Substitutions in a minibinder directed at a Dyella response regulator

A threonine set between leucines, in a strand of a response regulator from Dyella, is the polar landmark of the largely hydrophobic site considered here. All structures are predicted, and every outcome comes from scoring their interfaces rather than from measurement.

Target sequence: MNRADVHALNIMAVPSIPLSCALVLEDDLPVAADLCDAIESEGLLTLLVSVNDSSGAVSLIRQDHLLAVAVVDISHPRSTTYAMMDLLRAEGVPTVCVSTDPSISLSGPYASLPLFTKPLDFCGLQRIMRDIAVKRGHEAALGGARSCG

Starting binder, 83 residues: LLELVKAAKNIQDVLRALNKLIIEFMKELRKHKRGSPSYDEALSEFYKVFPDILKILAKQFKDDPEVQRLLRIFYILVFGSAQ

Co-folded model of the target and the binder:
Amino acid sequence: MNRADVHALNIMAVPSIPLSCALVLEDDLPVAADLCDAIESEGLLTLLVSVNDSSGAVSLIRQDHLLAVAVVDISHPRSTTYAMMDLLRAEGVPTVCVSTDPSISLSGPYASLPLFTKPLDFCGLQRIMRDIAVKRGHEAALGGARSCG
Amino acid sequence: LLELVKAAKNIQDVLRALNKLIIEFMKELRKHKRGSPSYDEALSEFYKVFPDILKILAKQFKDDPEVQRLLRIFYILVFGSAQ
């Protein structure tokens, strides 16, 4: 599918259709699959970021009301990992961190973010995802707007 | 994996098919050293296949605007902002 084909798809889409997505940045592919399953069970559409190219994720983070949450693996962070976390914070996207290092702690602007160490407590993670999903539903009801998802 | 695409009935099925495709691509890519010719070849093959899968799903779900939006989101996710 080339750029013209993508443009044709975009023309066919209803511009105001809301989707509630979760961005997943995780290098460990079995863990990424488990994260996607756990998050999807709470009603969010998971978008798995390729570590090799984060430009698509950057574009999606800036899309209004698309991302309900991001799950970011900070076990082996790169410069792009921290740049992504800065962007998520600037755009107001709630972020949950995961790490292989049980002694790791977050500092600075990230000190208050939820942090899960591997092996992951999927029940705790799903509870956070459920709370986020309920909060989005509650906010939509207060605004009187319908959400399709 | 093609079986998941053909059997997709709703947006959740489409999501699962696309995420599994990305996971399998990343597994294949990791068999090669970054910067090597075999790595670049694997990446090029994915960039050929992924749009074809999106096209199949776009045709299959032509009357479903939520799926159409999800397919565009995945295109942006994989290819970026069309640089």
């Amino acid at each position: 599918m080339n750029r013209a084909d993508v443009h044709a798809l975009n023309i066919m889409a209803v511009p105001s259709i809301p989707l509630s997505c979760a961005l997943v940045l995780e290098d460990d592919l079995p863990v990424a699959a488990d994260l996607c399953d756990a998050i999807e069970s709470e009603g969010l559409l998971t978008l798995l970021v390729s570590v090799n190219d984060s430009s698509g994720a950057v574009s999606l983070i800036r899309q209004d009301h698309l991302l309900a949450v991001a799950v970011v693996d900070i076990s082996h962070p790169r410069s792009t990992t921290y740049a992504m976390m800065d962007l998520l914070r600037a755009e107001g996207v709630p972020t949950v961190c995961v790490s292989t290092d049980p002694s790791i702690s977050l500092s600075g602007p990230y000190a208050s973010l939820p942090l899960f160490t591997k092996p992951l407590d999927f029940c705790g993670l799903q509870r956070i995802m459920r709370d986020i999903a309920v909060k989005r539903g509650h906010e939509a009801a207060l605004g009187g707007a319908r959400s399709c998802g | 994996l093609l079986e998941l695409v053909k059997a997709a009935k709703n947006i959740q099925d489409v999501l699962r098919a696309l995420n599994k495709l990305i996971i399998e691509f990343m597994k294949e890519l990791r068999k090669h050293k970054r910067g090597s010719p075999s790595y670049d070849e694997a990446l090029s093959e994915f960039y050929k296949v992924f749009p074809d899968i999106l096209k199949i799903l776009a045709k299959q779900f032509k009357d479903d605007p939520e799926v159409q939006r999800l397919l565009r989101i995945f295109y942006i996710l994989v290819f970026g902002s069309a640089q």

In the starting model, Asn19 of binder helix 2 hydrogen-bonds to that threonine, target Thr46, while the rest of the helix covers target Leu29, Leu45 and Leu48. Helix 4 lies against target Ile17, Leu19, Leu47, Leu60 and Leu66, and helix 3 meets the target's amino terminus. Each trial alters the binder and is compared with the running best, initially this design.

Trial 1 puts tyrosine in place of Arg34, and predicted affinity falls sharply. The arginine, in a binder loop, only grazes target Asn52. The tyrosine finds no lasting partner, and distant binder Glu66 loses its packing against target Leu19. These small changes do not explain so large a fall.

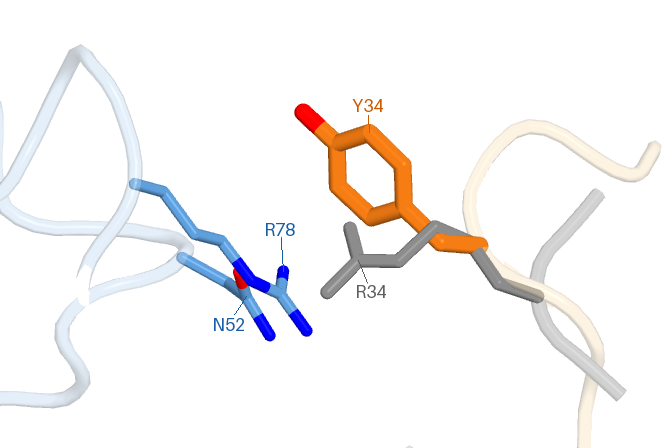
Tyrosine (orange) in place of binder Arg34 (gray), with target Asn52 and Arg78 (blue). These views use one predicted model apiece and draw its polar contacts as dashes; a bond that most other predictions lack is treated as absent in the text.

Trial 2, with isoleucine in place of Tyr75 and glutamine in place of Ala82, is far inferior by the score. In helix 4, Tyr75 brushes target Met1, whereas the isoleucine rests against target Val6 and Leu9. The glutamine just reaches target Arg3 from a previously unengaged loop position, and binder Phe79 gains contact with target Val6. Added hydrophobic contact thus need not improve a design, and neither substitution can be blamed alone.

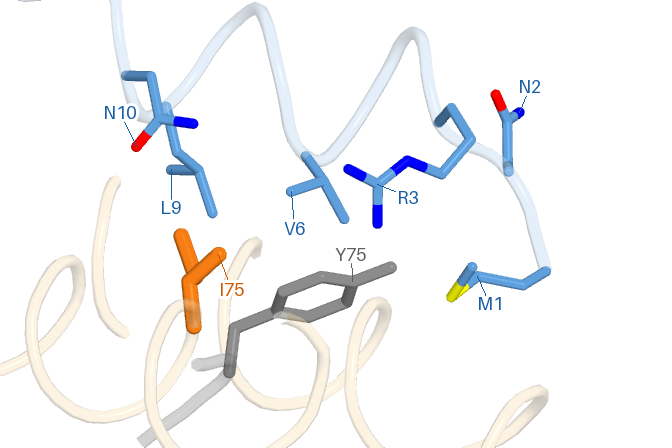
Isoleucine in place of binder Tyr75, with target Met1, Val6 and Leu9.

In trial 3, leucine in place of Lys27 and tyrosine in place of Ile76 are predicted to destabilize the complex greatly. Beforehand, Lys27 in helix 2 lies against target Leu29, and Ile76 in helix 4 against target Leu60. The variant cannot be placed reliably on the target. An aromatic ring may fit poorly at position 76, but the two effects are not separated.

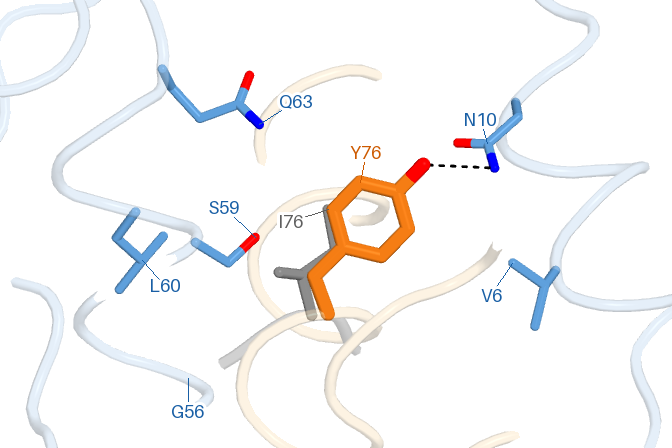
Tyrosine in place of binder Ile76, with target Ser59, Leu60 and Gln63.

Trial 4 introduces tryptophan in place of Asp52, and predicted affinity is essentially unchanged. Neither side chain keeps a contact with the target from this helix 3 position, which probably explains why such a change in size and charge is tolerated. The starting design remains the running best.

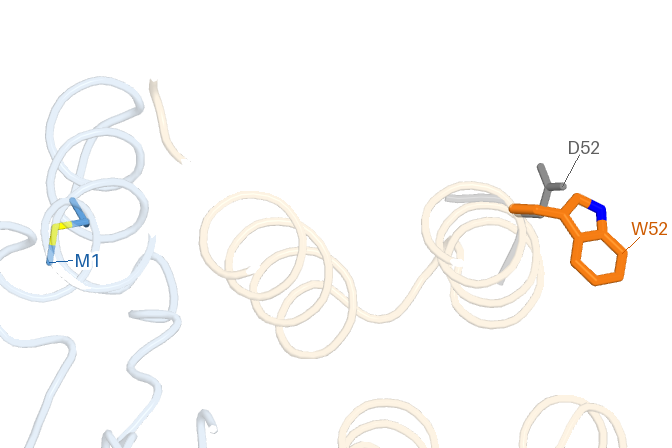
Tryptophan in place of binder Asp52, with target Met1.

Trial 5 combines glutamine in place of Arg30 with alanine in place of Ile73, and the pair is predicted to stabilize the complex. In helix 2, glutamine preserves the arginine's hydrogen bond to the backbone of target Asp27 and its packing against target Leu29, so neither contact needs a positive charge. In helix 4, the isoleucine touches target Leu47, Leu60 and Leu66, while the alanine retains only Leu66.

Elsewhere, binder Met26 gains target Leu48, and binder Arg69 gains target Leu66 and a hydrogen bond to the backbone of target Asp64. Binder Arg16 loses its salt bridge to target Glu40, and binder Ile23 parts from target Ala33. A smaller residue at position 73 may let the helices settle more favorably, although neither substitution is tested alone. Both are carried forward in the new running best.

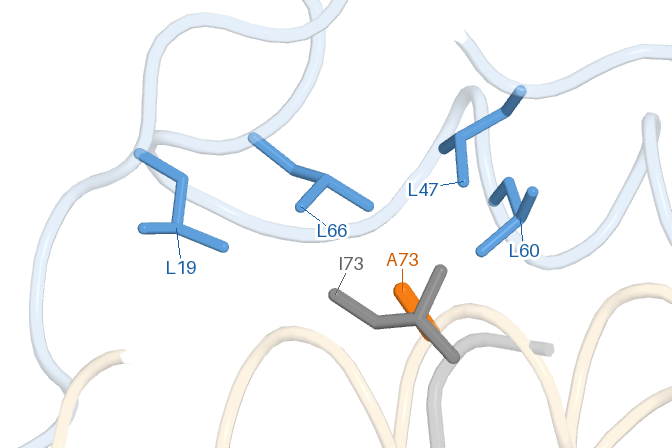
Alanine in place of binder Ile73, with target Leu19, Leu47, Leu60 and Leu66.

Trial 6 places valine in place of Ile23 and alanine in place of Phe74, with a strongly negative predicted effect. Ile23 in helix 2 and Phe74 in helix 4 cover neighboring target strand residues, Leu48 and Leu47 respectively. With both shortened, the model yields no dependable arrangement of the complex. Loss of hydrophobic cover over the strand is a plausible cause.

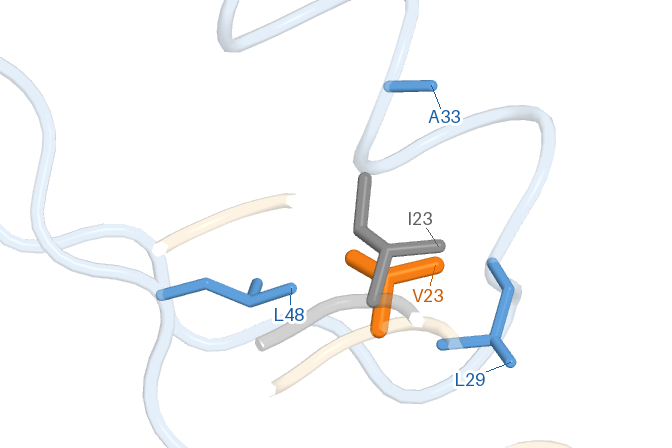
Valine in place of binder Ile23, with target Leu29, Ala33 and Leu48.

With asparagine in place of Pro65 and tryptophan in place of Arg69, the design in trial 7 is much less likely to bind, by the model. Both positions lie in helix 4. The asparagine gives up the proline's contact with target Ile17. Tryptophan still lies against target Leu19 and Leu66 but lacks the arginine's hydrogen bonds to the backbone of target Ile17 and Asp64. Nearby binder Leu70 and Ala73 also lose packing, suggesting that the helix sits less well on these target loops.

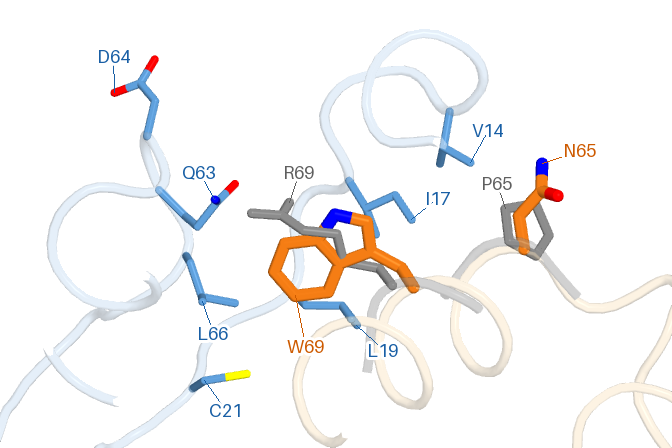
Tryptophan in place of binder Arg69 and asparagine in place of Pro65, with target Ile17, Leu19, Asp64 and Leu66.

Trial 8 tests alanine in place of Tyr75, and predicted affinity falls steeply. In the running best, this helix 4 tyrosine has no persistent target contact. The alanine lightly touches target Val6, and binder Pro51 gains target Met1. The contacts do not account for the result, which warns against assuming that an apparently idle residue is dispensable.

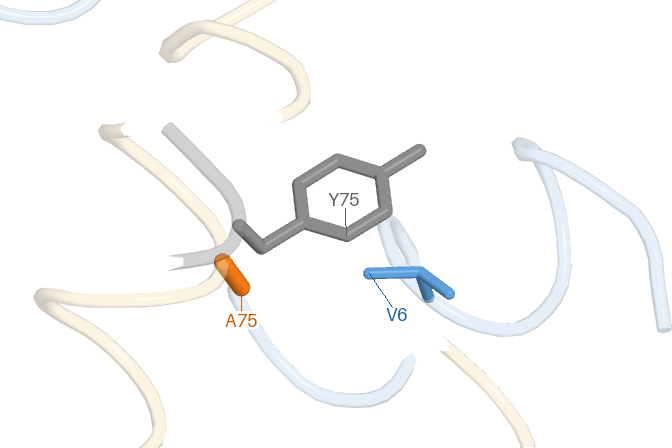
Alanine in place of binder Tyr75, with target Val6.

Trial 9 pairs glutamate in place of Met26 with phenylalanine in place of Ile76 and is far inferior by the score. The methionine in helix 2 spans target Leu29, Leu48 and Ser50, of which glutamate keeps only Leu29. The phenylalanine meets target Met12 instead of the isoleucine's partners, Ser59, Leu60 and Gln63. A charge beside leucines, a ring too bulky for the isoleucine's site, or both could be responsible.

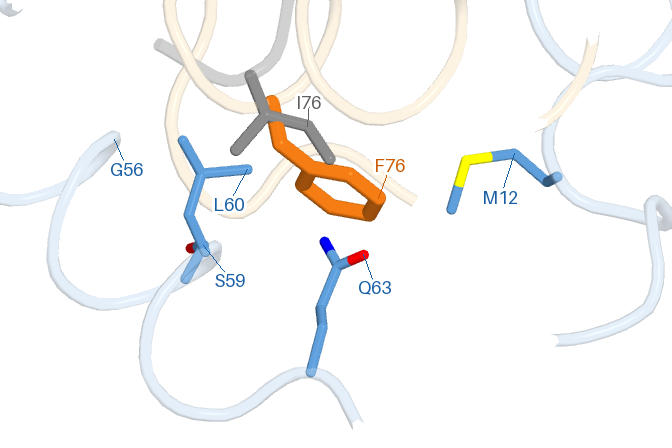
Phenylalanine in place of binder Ile76, with target Met12, Ser59, Leu60 and Gln63.

In trial 10, lysine in place of Arg16 has a roughly neutral predicted effect. This helix 2 arginine has already lost its salt bridge to target Glu40, and the lysine only skims that residue. Exchanging one positive side chain for another at a loosely engaged position appears to matter little, and the substitution is not kept.

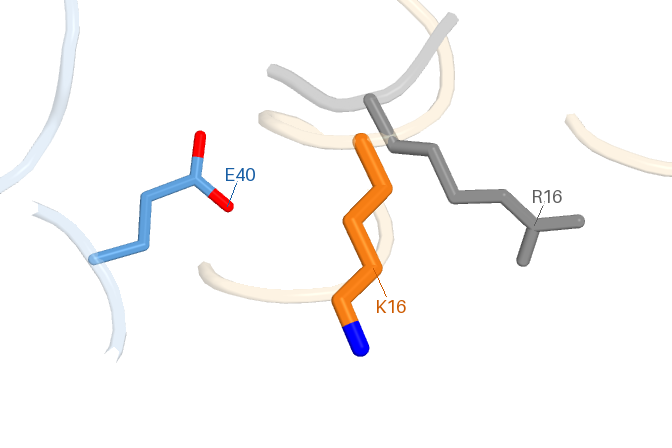
Lysine in place of binder Arg16, with target Glu40.

Trial 11 puts phenylalanine in place of Arg69, which is predicted to destabilize the complex severely. The ring keeps target Leu19 and Leu66 and adds Pro15, but it cannot donate hydrogen bonds to the backbone of target Ile17 and Asp64. Binder Pro65 and Leu70 also lose their packing. Gains elsewhere, including a salt bridge from binder Lys55 to target Asp5, do not compensate. This single substitution suggests that hydrophobic contact alone is insufficient at position 69.

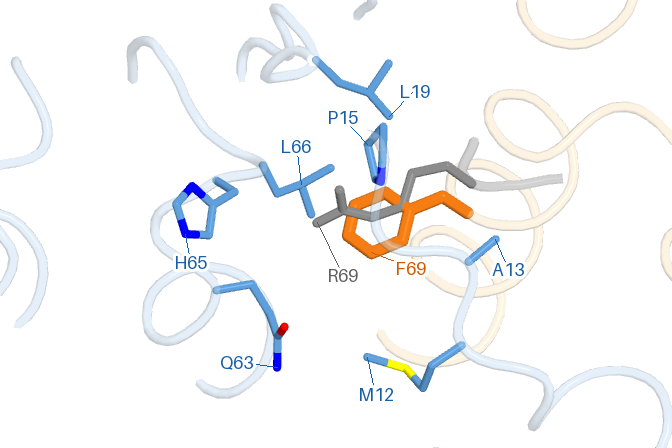
Phenylalanine in place of binder Arg69, with target Pro15, Leu19 and Leu66.

Methionine in place of Ile23, in trial 12, leaves predicted affinity about level. The longer, flexible side chain maintains contact with target Leu48 and also reaches target Ala33. The position seems to accept another sizable hydrophobic residue, but the added contact brings no clear benefit, and isoleucine stays.

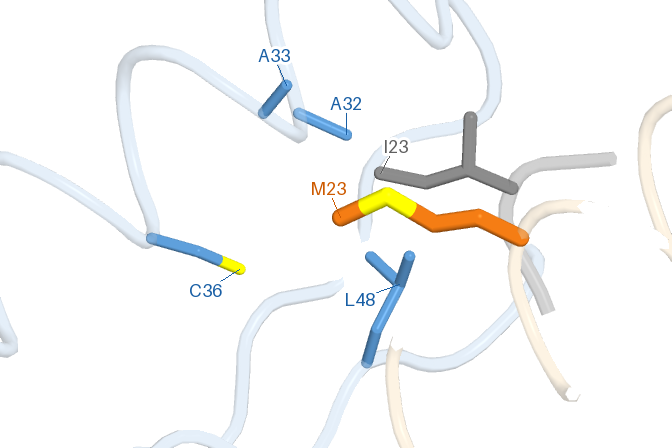
Methionine in place of binder Ile23, with target Ala33 and Leu48.

Trial 13 has tyrosine in place of Arg34 and lysine in place of Arg69, and the predicted effect is strongly negative. In the running best, both arginines hydrogen-bond to target backbone, Arg34 at Asn52 and Arg69 at Ile17 and Asp64. The variant's placement is too uncertain to assign new contacts. Lysine keeps the charge but lacks the branched guanidinium group suited to bridging separate backbone sites; the tyrosine, unfavorable in trial 1, may also contribute.

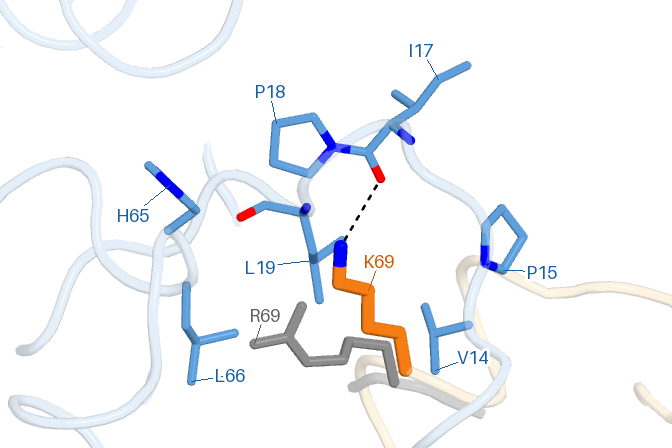
Lysine in place of binder Arg69, with target Ile17, Leu19 and Leu66.

Trial 14 brings tryptophan in place of Arg69 together with histidine in place of Ser81, and predicted affinity falls by a wide margin. The tryptophan lies against target Pro15, Leu19 and Leu66, while the histidine grazes target Ser59 from a loop position that had no stable partner. As with the earlier aromatic residues at position 69, the backbone hydrogen bonds disappear and binder Leu70 leaves target Leu19, a likely shared cause.

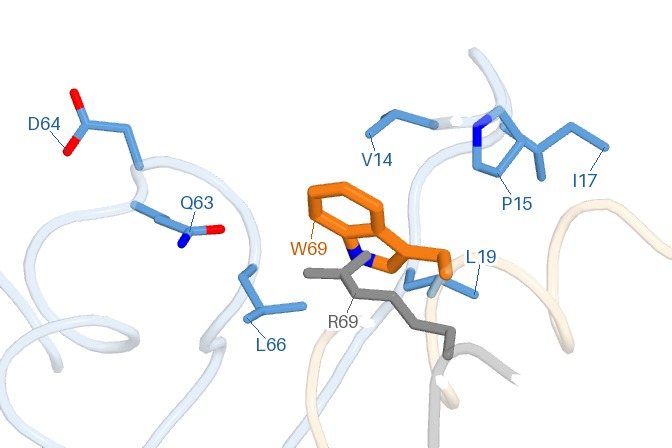
Tryptophan in place of binder Arg69, with target Pro15, Ile17, Leu19, Asp64 and Leu66.

Trial 15 introduces lysine in place of Leu43, and predicted affinity rises. The leucine in helix 3 makes no sustained target contact, whereas the lysine forms a salt bridge with Asp53 in a target loop. Binder Leu77 also gains packing against target Leu47. The benefit probably comes from pairing a long, positive side chain with an available carboxylate without sacrificing an existing contact. This design becomes the running best.

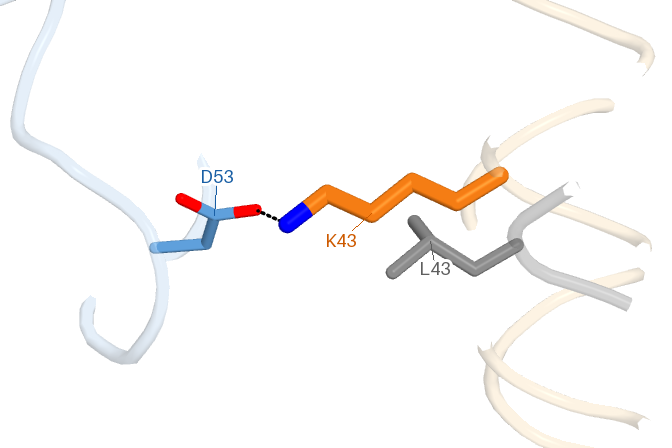
Lysine in place of binder Leu43, with target Asp53.

Trial 16 again tests tyrosine in place of Arg34, and the design is about equal to the running best by the score. The arginine's glancing contact with target Asn52 gives way to packing of the ring against target Asp53. The contrast with trial 1 suggests that the cost of this substitution depends on the surrounding binder sequence, which now differs at positions 30, 43 and 73. The tyrosine is not carried forward.

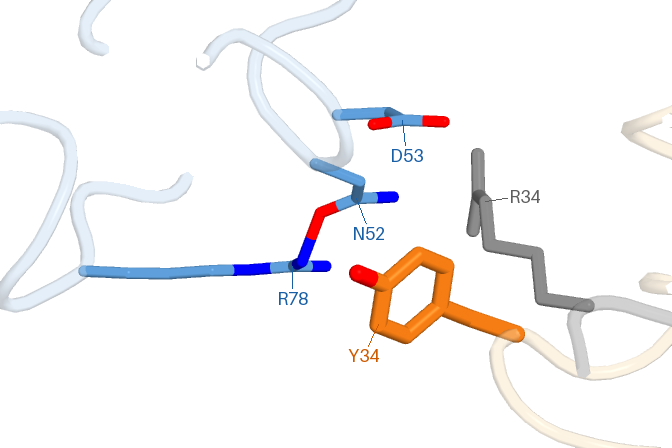
Tyrosine in place of binder Arg34, with target Asn52, Asp53 and Arg78.

The best design overall is that of trial 15, with glutamine in place of Arg30, lysine in place of Leu43 and alanine in place of Ile73. It is far superior to the starting design by the score, and its interface is predicted with confidence.

Final binder sequence: LLELVKAAKNIQDVLRALNKLIIEFMKELQKHKRGSPSYDEAKSEFYKVFPDILKILAKQFKDDPEVQRLLRAFYILVFGSAQ

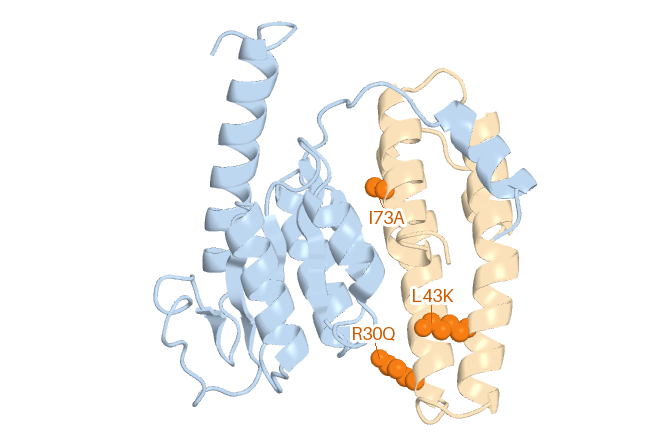
The final complex, with the target pale blue, the binder pale orange and the side chains that differ from the start as orange spheres.

Against this target, the predictions favor hydrophobic cover of the leucine-rich strand and its surroundings. Binder Ile22, Ile23 and Met26 meet target Leu48; binder Ala73, Phe74 and Leu77 meet target Leu47; and binder Ile76 and Leu77 meet target Leu60. Methionine also serves at position 23, and the small residue at 73 is favored in combination with glutamine at 30. Polar side chains complete the interface: binder Arg69 bridges the backbone of target Ile17 and Asp64, binder Gln30 bonds to the backbone of target Asp27, and binder Lys43 pairs with target Asp53. Binder Asn19 and Lys55 engage target Thr46 and Asp5, respectively, although no trial tests their importance.

The predictions disfavor an aromatic residue at binder position 69 and alanine at 75, while tyrosine at 34 is at best neutral. On the weaker evidence of paired substitutions, they also disfavor lysine at 69, isoleucine at 75, an aromatic ring at 76, a negative charge at 26, and shortening positions 23 and 74 together.